# Mutations in an antibody Fv modelled against the transcription attenuation protein MtrB

The Fv covered a largely β-stranded surface of bacterial MtrB, where a hydrophobic patch lay between a group of acidic side chains and a polar edge bearing an arginine. All structures and effects on binding described here were predicted by computation, and none was measured.

Target sequence: MYTNSDFVVIKALEDGVNVIGLTRGADTRFHHSEKLDKGEVLIAQFTEHTSAIKVRGKAYIQTRHGVIESEGKK

Starting Fv: VH: EVQLVQSGAEVKKPGESLKISCQAFGYNFLIRIIEWIRQMPGQGLEWIGLIFPGFSITNYNENFKGQATLSADKSSSTAYLQWSSLKASDTAMYFCARLAGRKLNKNYLDYWGQGTMVTVSS VL: DVVMTQTPLSLPVTPGEPASISCTSGQSLVDSNGNTFLHWYLQKPGQSPKLLIYKASNRASGVPDRFSGSGSGTDFTLKISRVEAEDVGVYFCSQSLKLPRTFGQGTKLEIK

Folding the sequences together gives this model.
Amino acid sequence: MYTNSDFVVIKALEDGVNVIGLTRGADTRFHHSEKLDKGEVLIAQFTEHTSAIKVRGKAYIQTRHGVIESEGKK
Amino acid sequence: EVQLVQSGAEVKKPGESLKISCQAFGYNFLIRIIEWIRQMPGQGLEWIGLIFPGFSITNYNENFKGQATLSADKSSSTAYLQWSSLKASDTAMYFCARLAGRKLNKNYLDYWGQGTMVTVSS
Amino acid sequence: DVVMTQTPLSLPVTPGEPASISCTSGQSLVDSNGNTFLHWYLQKPGQSPKLLIYKASNRASGVPDRFSGSGSGTDFTLKISRVEAEDVGVYFCSQSLKLPRTFGQGTKLEIK
């Protein structure tokens, strides 16, 4: 039914965490963003249109390879 | 065509364990959350917990920690609810439901299974 | 946990008459962006619950316009302008702002 998909799970540790989807490519940048309040959890999928994910704000980011904490504030 | 199909009704005795299934059709099971809710006879709805099958991430209502266990089989697109040491007060209709988005908070439940009636009596 | 309280719990209605169901939350259901995370489900006899209204006032697909939701912060209302026989069932409000997901006790709407 389904093939495996690449994704990360992001839990916001403060209000106003922005999750930004980036399109890789030569000159084209395409931003999709989601704003998370403290405690919210987002499943962010990598797709053909989202090849990288940027997290602004303090969050736990669960990946296939382990958990990463991003920097908070500013 | 999204559909959640649950296993059939069960009659149990106090102290026995329960395992009911919820098979997903028509969407990518690995990237959507399944939530479990129960409804005691003639009463309201109680949230049991949720599972994200992709990483087997679970979150439980504190009232059911130690009793309920959520799991998933990725190859069959099936979520499971296990309940240890049933009591007569666990008699209820058990539902699985899909979260409408990929954000655990701020979303509603868009598709529900048909329910599994579990009767616990001596 | 966010406590959800519904009134009335039993609502007998004459066909063609309006109906109103109240739902109160123990804390504000408005997020930092001003969106409200209160939803209404209808469970018809012998069926699973189905979404009726999302985010306080938005009708789900296929829901007749005789159903409307309103409210702010902690106080919410579901209204049916003219009750029909197919509207019988149990109505639940639910919040989705915080885990655990919580529901009102349900309002059983019956034709009298």
């Amino acid at each position: 039914m389904y093939t495996n998909s690449d994704f990360v799970v992001i839990k916001a540790l403060e209000d106003g965490v922005n999750v930004i989807g980036l399109t890789r490519g030569a000159d084209t940048r395409f931003h999709h963003s989601e704003k998370l309040d403290k405690g919210e959890v987002l499943i962010a999928q990598f797709t053909e249109h989202t090849s990288a994910i940027k997290v602004r704000g303090k969050a736990y980011i669960q990946t296939r390879h382990g958990v990463i904490e991003s920097e908070g504030k500013k | 065509e999204v559909q959640l199909v649950q296993s059939g009704a069960e009659v149990k005795k106090p102290g026995e364990s329960l395992k009911i299934s919820c098979q997903a059709f028509g969407y990518n099971f690995l990237i959507r959350i399944i939530e479990w809710i129960r409804q005691m006879p003639g009463q309201g709805l109680e949230w049991i917990g949720l599972i994200f099958p992709g990483f087997s991430i679970t979150n439980y209502n504190e009232n059911f920690k130690g009793q309920a266990t959520l799991s998933a089989d990725k190859s069959s697109s099936t979520a499971y609810l296990q309940w240890s040491s049933l009591k007569a007060s666990d008699t209820a209709m058990y539902f699985c439901a899909r979260l409408a988005g990929r954000k655990l908070n701020k979303n509603y439940l868009d598709y529900w299974g048909q329910g599994t009636m579990v009767t616990v009596s001596s | 946990d966010v406590v959800m309280t519904q009134t009335p719990l039993s609502l007998p209605v004459t066909p063609g008459e309006p109906a109103s169901i109240s739902c109160t939350s123990g804390q504000s259901l408005v997020d930092s962006n001003g969106n409200t995370f209160l939803h209404w489900y209808l469970q018809k006899p012998g069926q699973s619950p189905k979404l009726l209204i999302y985010k306080a006032s938005n009708r789900a697909s296929g829901v007749p316009d005789r159903f409307s939701g309103s409210g702010s912060g902690t106080d919410f209302t579901l209204k049916i302008s003219r009750v029909e026989a197919e509207d019988v069932g149990v109505y639940f409000c639910s919040q989705s702002l915080k885990l655990p997901r919580t529901f009102g006790q349900g309002t059983k709407l019956e034709i009298k």

Residues are numbered sequentially along each chain rather than by an antibody scheme. Fv residues are labelled heavy or light, and all others belong to MtrB.

In the starting model, heavy Ile31, Ile33, Phe52, Phe55 and Ile57 covered the patch formed by Phe7, Val9 and Ile43. The backbone of heavy CDR-H3 was hydrogen-bonded to the target strand at Val41 and Ile43, while heavy Lys103 and Lys106 formed salt bridges among Glu34, Asp37 and Glu40. Each mutant was made from the best design so far and compared with it.

1. Following mutation of heavy arginine 102 to tyrosine and heavy leucine 104 to phenylalanine, predicted binding was enhanced, and both mutations were carried forward. These CDR-H3 positions kept their backbone hydrogen bonds to the target strand. The tyrosine still lay against Ile43 but lacked the arginine's hydrogen bond to Gln45. The phenylalanine reached Val9 and Ile43 as well as Val41, the leucine's only partner. Fuller cover of the hydrophobic patch may have outweighed the lost polar contacts, which included heavy Lys106's salt bridge to Asp37, although neither mutation could be credited alone.

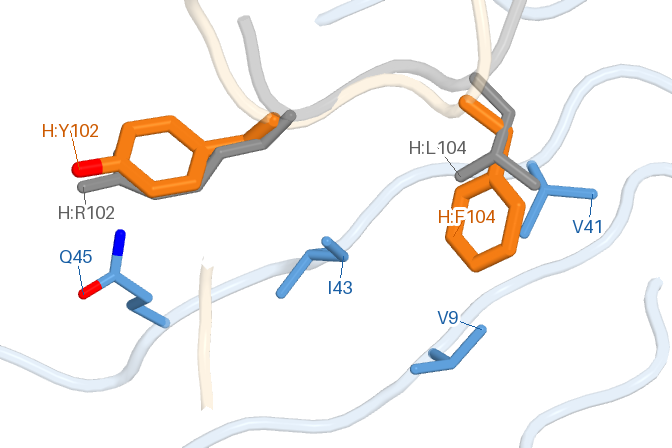
Heavy arginine 102 to tyrosine and leucine 104 to phenylalanine beside Val9, Val41, Ile43 and Gln45, with old side chains gray, new ones orange and target residues blue. Dashes in these pictures mark polar contacts in a single prediction; the text follows the consensus of the predictions, so the two can differ.

2. The heavy phenylalanine 52 to glutamate mutant was evaluated, and the predicted effect was detrimental. In CDR-H2, the ring had spanned Phe7, Val9 and Ile43, whereas the glutamate reached only the last two. An aromatic contact was thus exchanged for a carboxylate among nonpolar groups, where shedding water was probably costly. The phenylalanine was retained.

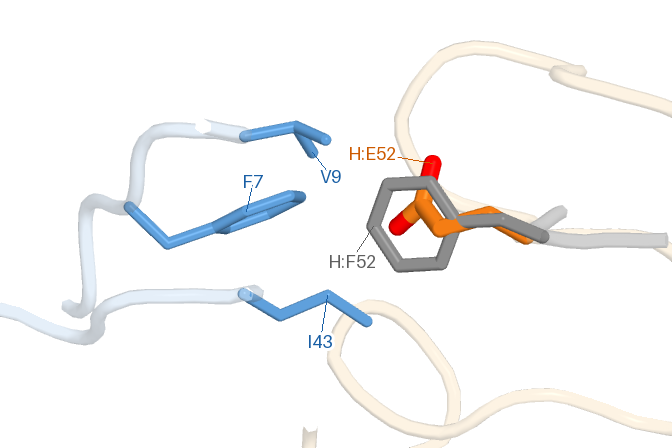
Heavy phenylalanine 52 to glutamate, with Phe7, Val9 and Ile43.

3. Carrying heavy phenylalanine 104 to tyrosine, the modelled complex appeared far less stable than the best design so far, and the mutant was discarded. No reliable binding arrangement emerged, so its contacts could not be examined. The phenylalanine had rested among Val9, Val41 and Ile43, which may have offered neither room nor a polar partner for an added hydroxyl.

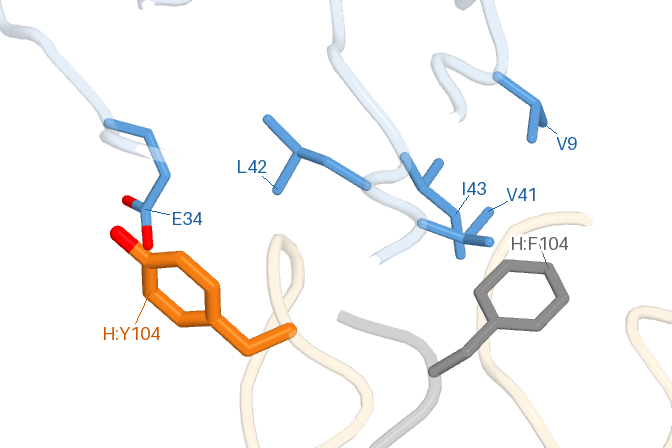
Heavy phenylalanine 104 to tyrosine, overlaid on the earlier design's pose, with Val9, Val41 and Ile43.

4. For heavy phenylalanine 55 to histidine with heavy lysine 106 to tyrosine, the prediction was much worse binding. The Fv could not be placed with confidence, and neither mutation was kept. Heavy Phe55 had stretched from Phe7 and Val9 to Gln62, Thr63 and Arg64, and heavy Lys106 had paired with Glu40. The smaller, more polar ring, the lost positive charge, or both could have been responsible.

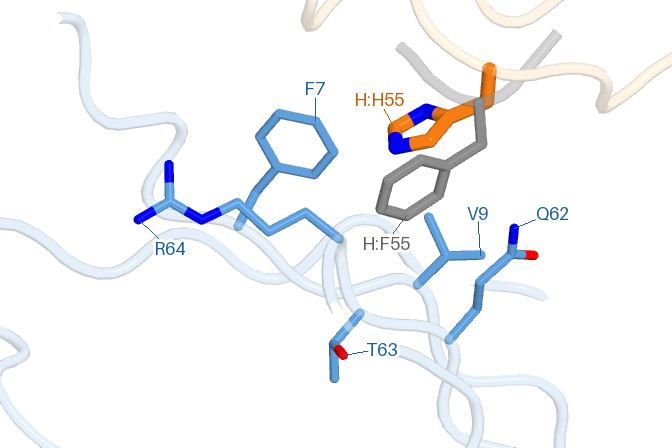
Heavy phenylalanine 55 to histidine, overlaid on the earlier design's pose, with Phe7, Val9, Gln62, Thr63 and Arg64.

5. Taken on its own, heavy leucine 99 to alanine appeared to favor binding in the model, and it was adopted. Neither side chain made lasting contact with MtrB from this position at the base of CDR-H3. Further along the loop, heavy Lys103 gained contact with Leu36 and a hydrogen bond to the Lys35 backbone, and heavy Asn105 bonded to Glu40, while heavy Phe104 lost Val9. The smaller residue may have let the loop settle differently against the target.

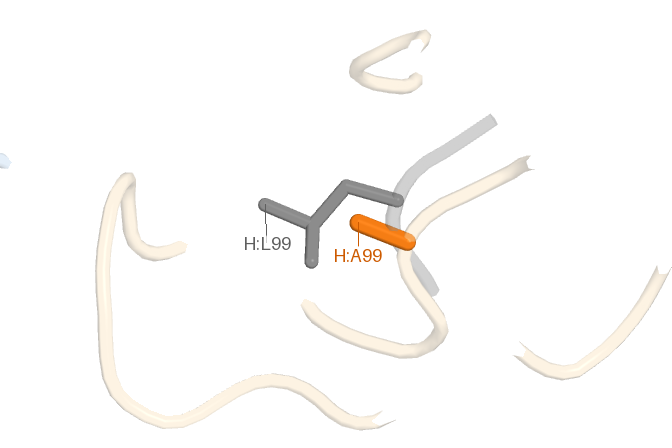
Heavy leucine 99 to alanine, with no target residue near enough to be drawn.

6. After mutation of heavy phenylalanine 104 to isoleucine, predicted binding was greatly reduced, so the phenylalanine stayed. The isoleucine preserved the backbone hydrogen bond and contact with Val41 but fell short of Ile43. The recently gained bonds from heavy Lys103 to Lys35 and heavy Asn105 to Glu40 also disappeared. Hydrophobicity alone seemed insufficient, and a flat ring may have seated the loop better than a β-branched side chain.

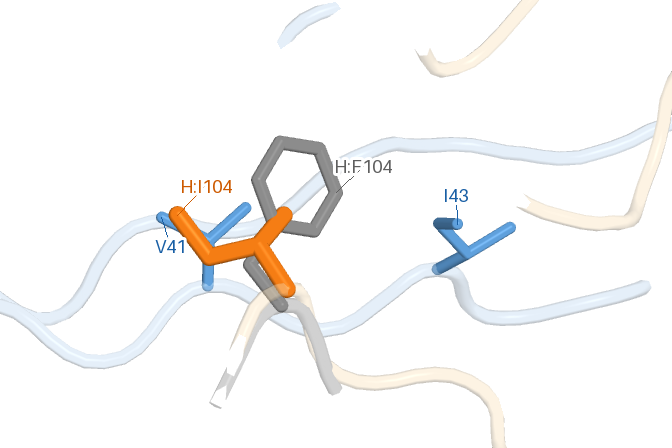
Heavy phenylalanine 104 to isoleucine, with Val41 and Ile43.

7. Heavy glycine 54 to valine was assessed together with heavy phenylalanine 55 to glutamate; the computed verdict was strongly detrimental, and both were dropped. The valine met Phe7, which the glycine had only grazed. The glutamate also touched Phe7 but gave up the ring's contacts with Val9, Gln62, Thr63 and Arg64, forming no salt bridge in return. That loss of coverage was a plausible cause, though replacing a flexible glycine could also have strained CDR-H2.

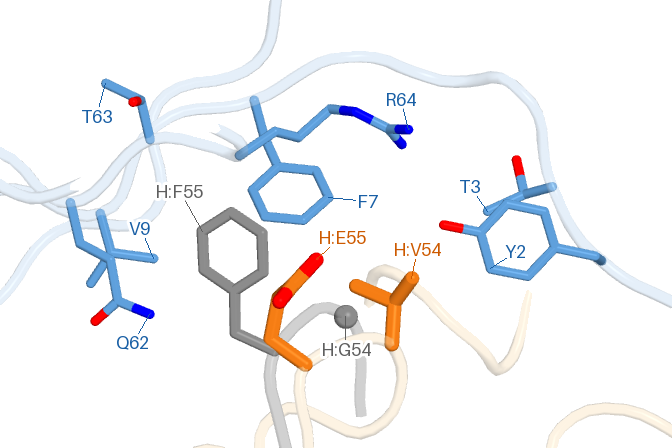
Heavy glycine 54 to valine and phenylalanine 55 to glutamate, with Phe7, Val9, Gln62, Thr63 and Arg64.

8. With heavy isoleucine 31 to threonine and heavy phenylalanine 52 to methionine, the predicted complex appeared far less stable, and the best design so far stood. In CDR-H1, the threonine maintained the isoleucine's contacts with Phe7 and Gln45. The methionine held Ile43 but lost Phe7 and Val9, and neighboring heavy Phe55 lost Gln62. A flexible chain may have covered the patch less well than a ring, although the threonine's greater polarity could have contributed.

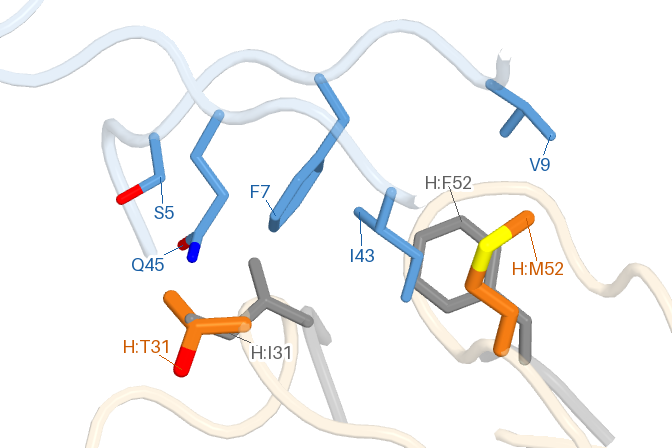
Heavy isoleucine 31 to threonine and phenylalanine 52 to methionine, with Phe7, Val9, Ile43 and Gln45.

9. In short, heavy leucine 30 to glutamate with heavy asparagine 105 to glutamine likely gave better binding, according to the model, and both were kept. The CDR-H1 leucine had lacked a consistent partner, whereas the glutamate lay against Phe7 and formed a salt bridge with Arg64. The longer CDR-H3 amide traded a hydrogen bond to Glu40 for bonds to the backbone of Gly39 and Val41, while still touching Glu40. Either gain might have offset the loss of heavy Phe104's contact with Ile43 and heavy Lys103's bond to Lys35.

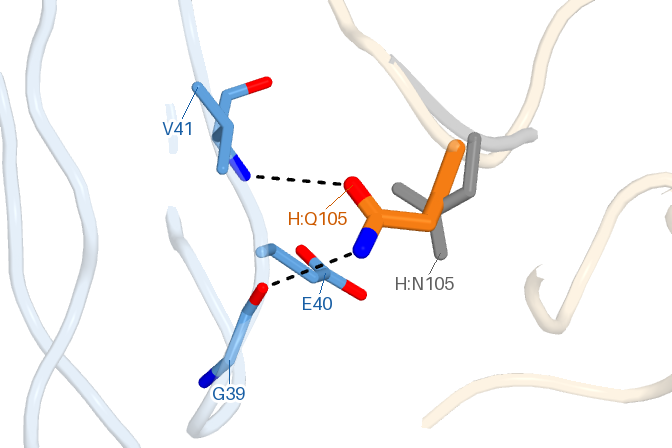
Heavy asparagine 105 to glutamine, with Gly39, Glu40 and Val41.

10. Taken together, heavy lysine 103 to arginine and heavy asparagine 107 to threonine were predicted to favor binding, and they were carried forward. The arginine kept the salt bridges with Glu34 and Glu40 and the contact with Leu42, and it restored the hydrogen bond to the Lys35 backbone. A guanidinium group can engage several acceptors at once, which probably suited this acidic site. Neither residue at heavy position 107 engaged MtrB consistently, but an indirect contribution remained possible.

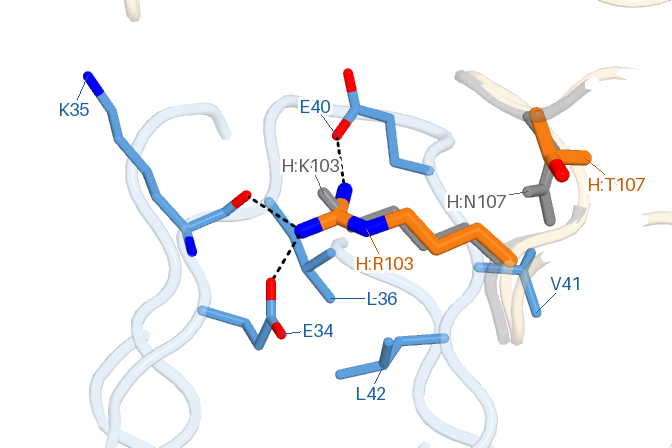
Heavy lysine 103 to arginine and asparagine 107 to threonine, with Glu34, Lys35, Glu40 and Leu42.

11. Following heavy phenylalanine 55 to aspartate and heavy arginine 103 to leucine, predicted binding was reduced, and neither was adopted. The aspartate touched Phe7 and hydrogen-bonded to Gln62 but lost Val9, Thr63 and Arg64. The leucine retained only Leu42, forfeiting both salt bridges and the bond to Lys35. Heavy Glu30 also parted from Arg64. Nonpolar cover and charge pairing had been removed together, so their separate costs were unknown.

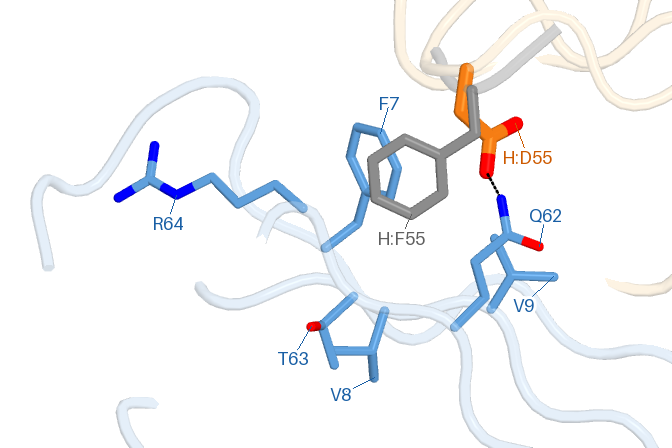
Heavy phenylalanine 55 to aspartate, with Phe7, Val9, Gln62, Thr63 and Arg64.

12. The mutant combining heavy glutamate 30 to leucine with heavy phenylalanine 104 to isoleucine was judged strongly detrimental in the computation and was set aside. The leucine merely brushed Ser5 and Phe7 and could not pair with Arg64. The isoleucine made the same contacts with Val41 as the ring it replaced, so those did not explain the result. Since it had been very costly alone in mutant 6, however, the decline could not be assigned simply to the missing salt bridge.

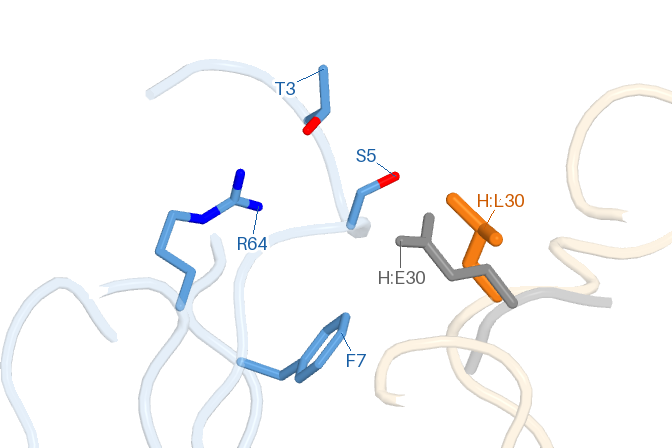
Heavy glutamate 30 to leucine, with Ser5, Phe7 and Arg64.

13. Carrying heavy isoleucine 57 to threonine and light asparagine 33 to alanine, the modelled complex appeared about as stable as the best design so far, which was left unchanged. The CDR-H2 threonine exchanged close contact with Val9 and Gln62 for a hydrogen bond to Gln62, perhaps an even trade. The CDR-L1 alanine gave up only a marginal contact with Lys35. Heavy Glu30's salt bridge to Arg64 vanished too, but so did a potentially repulsive approach between Arg64 and heavy framework Lys74.

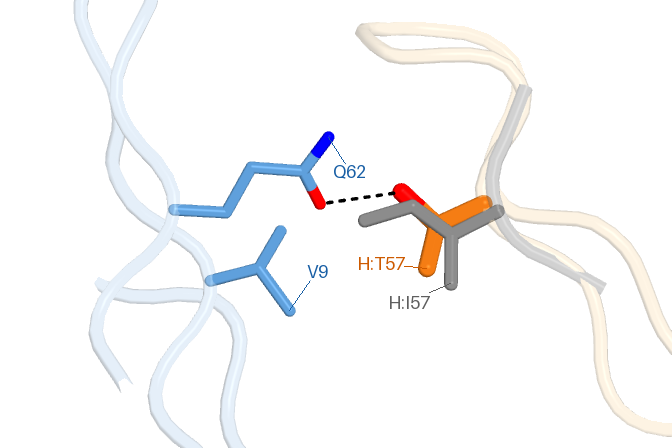
Heavy isoleucine 57 to threonine, with Val9 and Gln62.

14. For heavy isoleucine 31 to threonine with light serine 32 to leucine, the model indicated likely worse binding, and the pair was not kept. The threonine lost Phe7 and only skimmed Gln45. The CDR-L1 leucine, lacking a hydroxyl, gave up the serine's hydrogen bonds to Lys35 and Asp37, and heavy Glu30 again lost its salt bridge. Each mutation arguably mismatched its surroundings, with a polar group near an aromatic ring and a nonpolar one near charged residues.

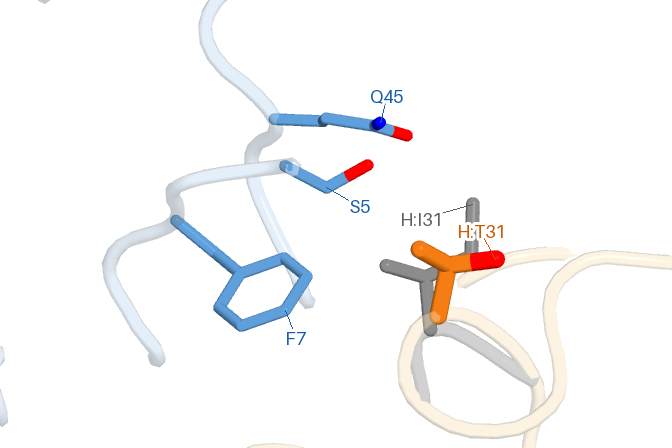
Heavy isoleucine 31 to threonine, with Ser5, Phe7 and Gln45.

15. As a pair, heavy phenylalanine 52 to tryptophan and heavy phenylalanine 104 to serine were predicted to disfavor binding strongly, and both were discarded. The tryptophan preserved the contacts with Phe7, Val9 and Ile43. The serine stayed against Val41 and added a hydrogen bond to its backbone, but heavy Gln105 lost Gly39 and heavy Glu30 lost its salt bridge. Removal of the CDR-H3 ring was the likelier cause, given mutants 3 and 6, although crowding by the tryptophan was not excluded.

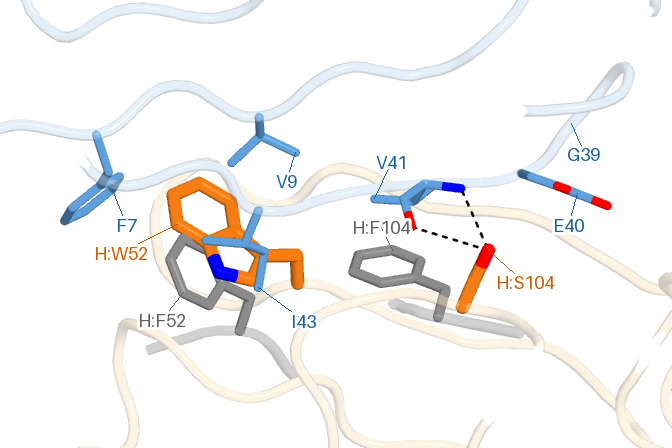
Heavy phenylalanine 52 to tryptophan and phenylalanine 104 to serine, with Phe7, Val9, Gly39, Val41 and Ile43.

The best design overall was mutant 10, which had a confidently modelled interface and was predicted to bind far better than the starting Fv. It carried heavy Glu30, Ala99, Tyr102, Arg103, Phe104, Gln105 and Thr107, with the light chain unaltered.

Final Fv: VH: EVQLVQSGAEVKKPGESLKISCQAFGYNFEIRIIEWIRQMPGQGLEWIGLIFPGFSITNYNENFKGQATLSADKSSSTAYLQWSSLKASDTAMYFCARAAGYRFQKTYLDYWGQGTMVTVSS VL: DVVMTQTPLSLPVTPGEPASISCTSGQSLVDSNGNTFLHWYLQKPGQSPKLLIYKASNRASGVPDRFSGSGSGTDFTLKISRVEAEDVGVYFCSQSLKLPRTFGQGTKLEIK

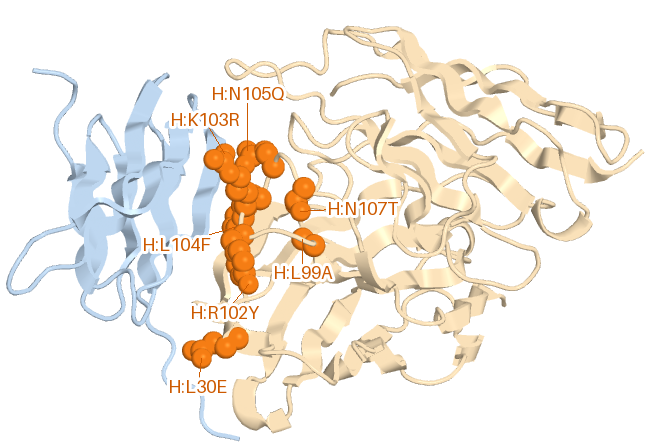
The whole final complex, with MtrB pale blue, the Fv pale orange and side chains differing from the start shown as orange spheres.

On this surface, the predictions favored aromatic cover of Phe7, Val9, Val41 and Ile43, next to a CDR-H3 backbone bonded along the target strand. Phenylalanine was preferred at heavy 104, and at heavy 52 over glutamate. Every mutant lacking heavy Phe55 or Ile31 also fared worse, though each carried a second mutation. Around this core, the favored design placed a tyrosine at heavy 102 beside Gln45, positive side chains at heavy 103 and 106 facing Glu34 and Glu40, and a long amide at heavy 105 reaching the target backbone. It also had a hydroxyl at light 32 for Lys35 and Asp37, and a carboxylate at heavy 30 near Arg64, although that salt bridge came and went. Away from the target, alanine was favored over leucine at heavy 99. The changes to avoid, by these predictions, were acidic or smaller replacements for the rings over the hydrophobic patch, a hydroxylated or β-branched side chain at heavy 104, and, less certainly, removal of the positive charges facing the acidic site.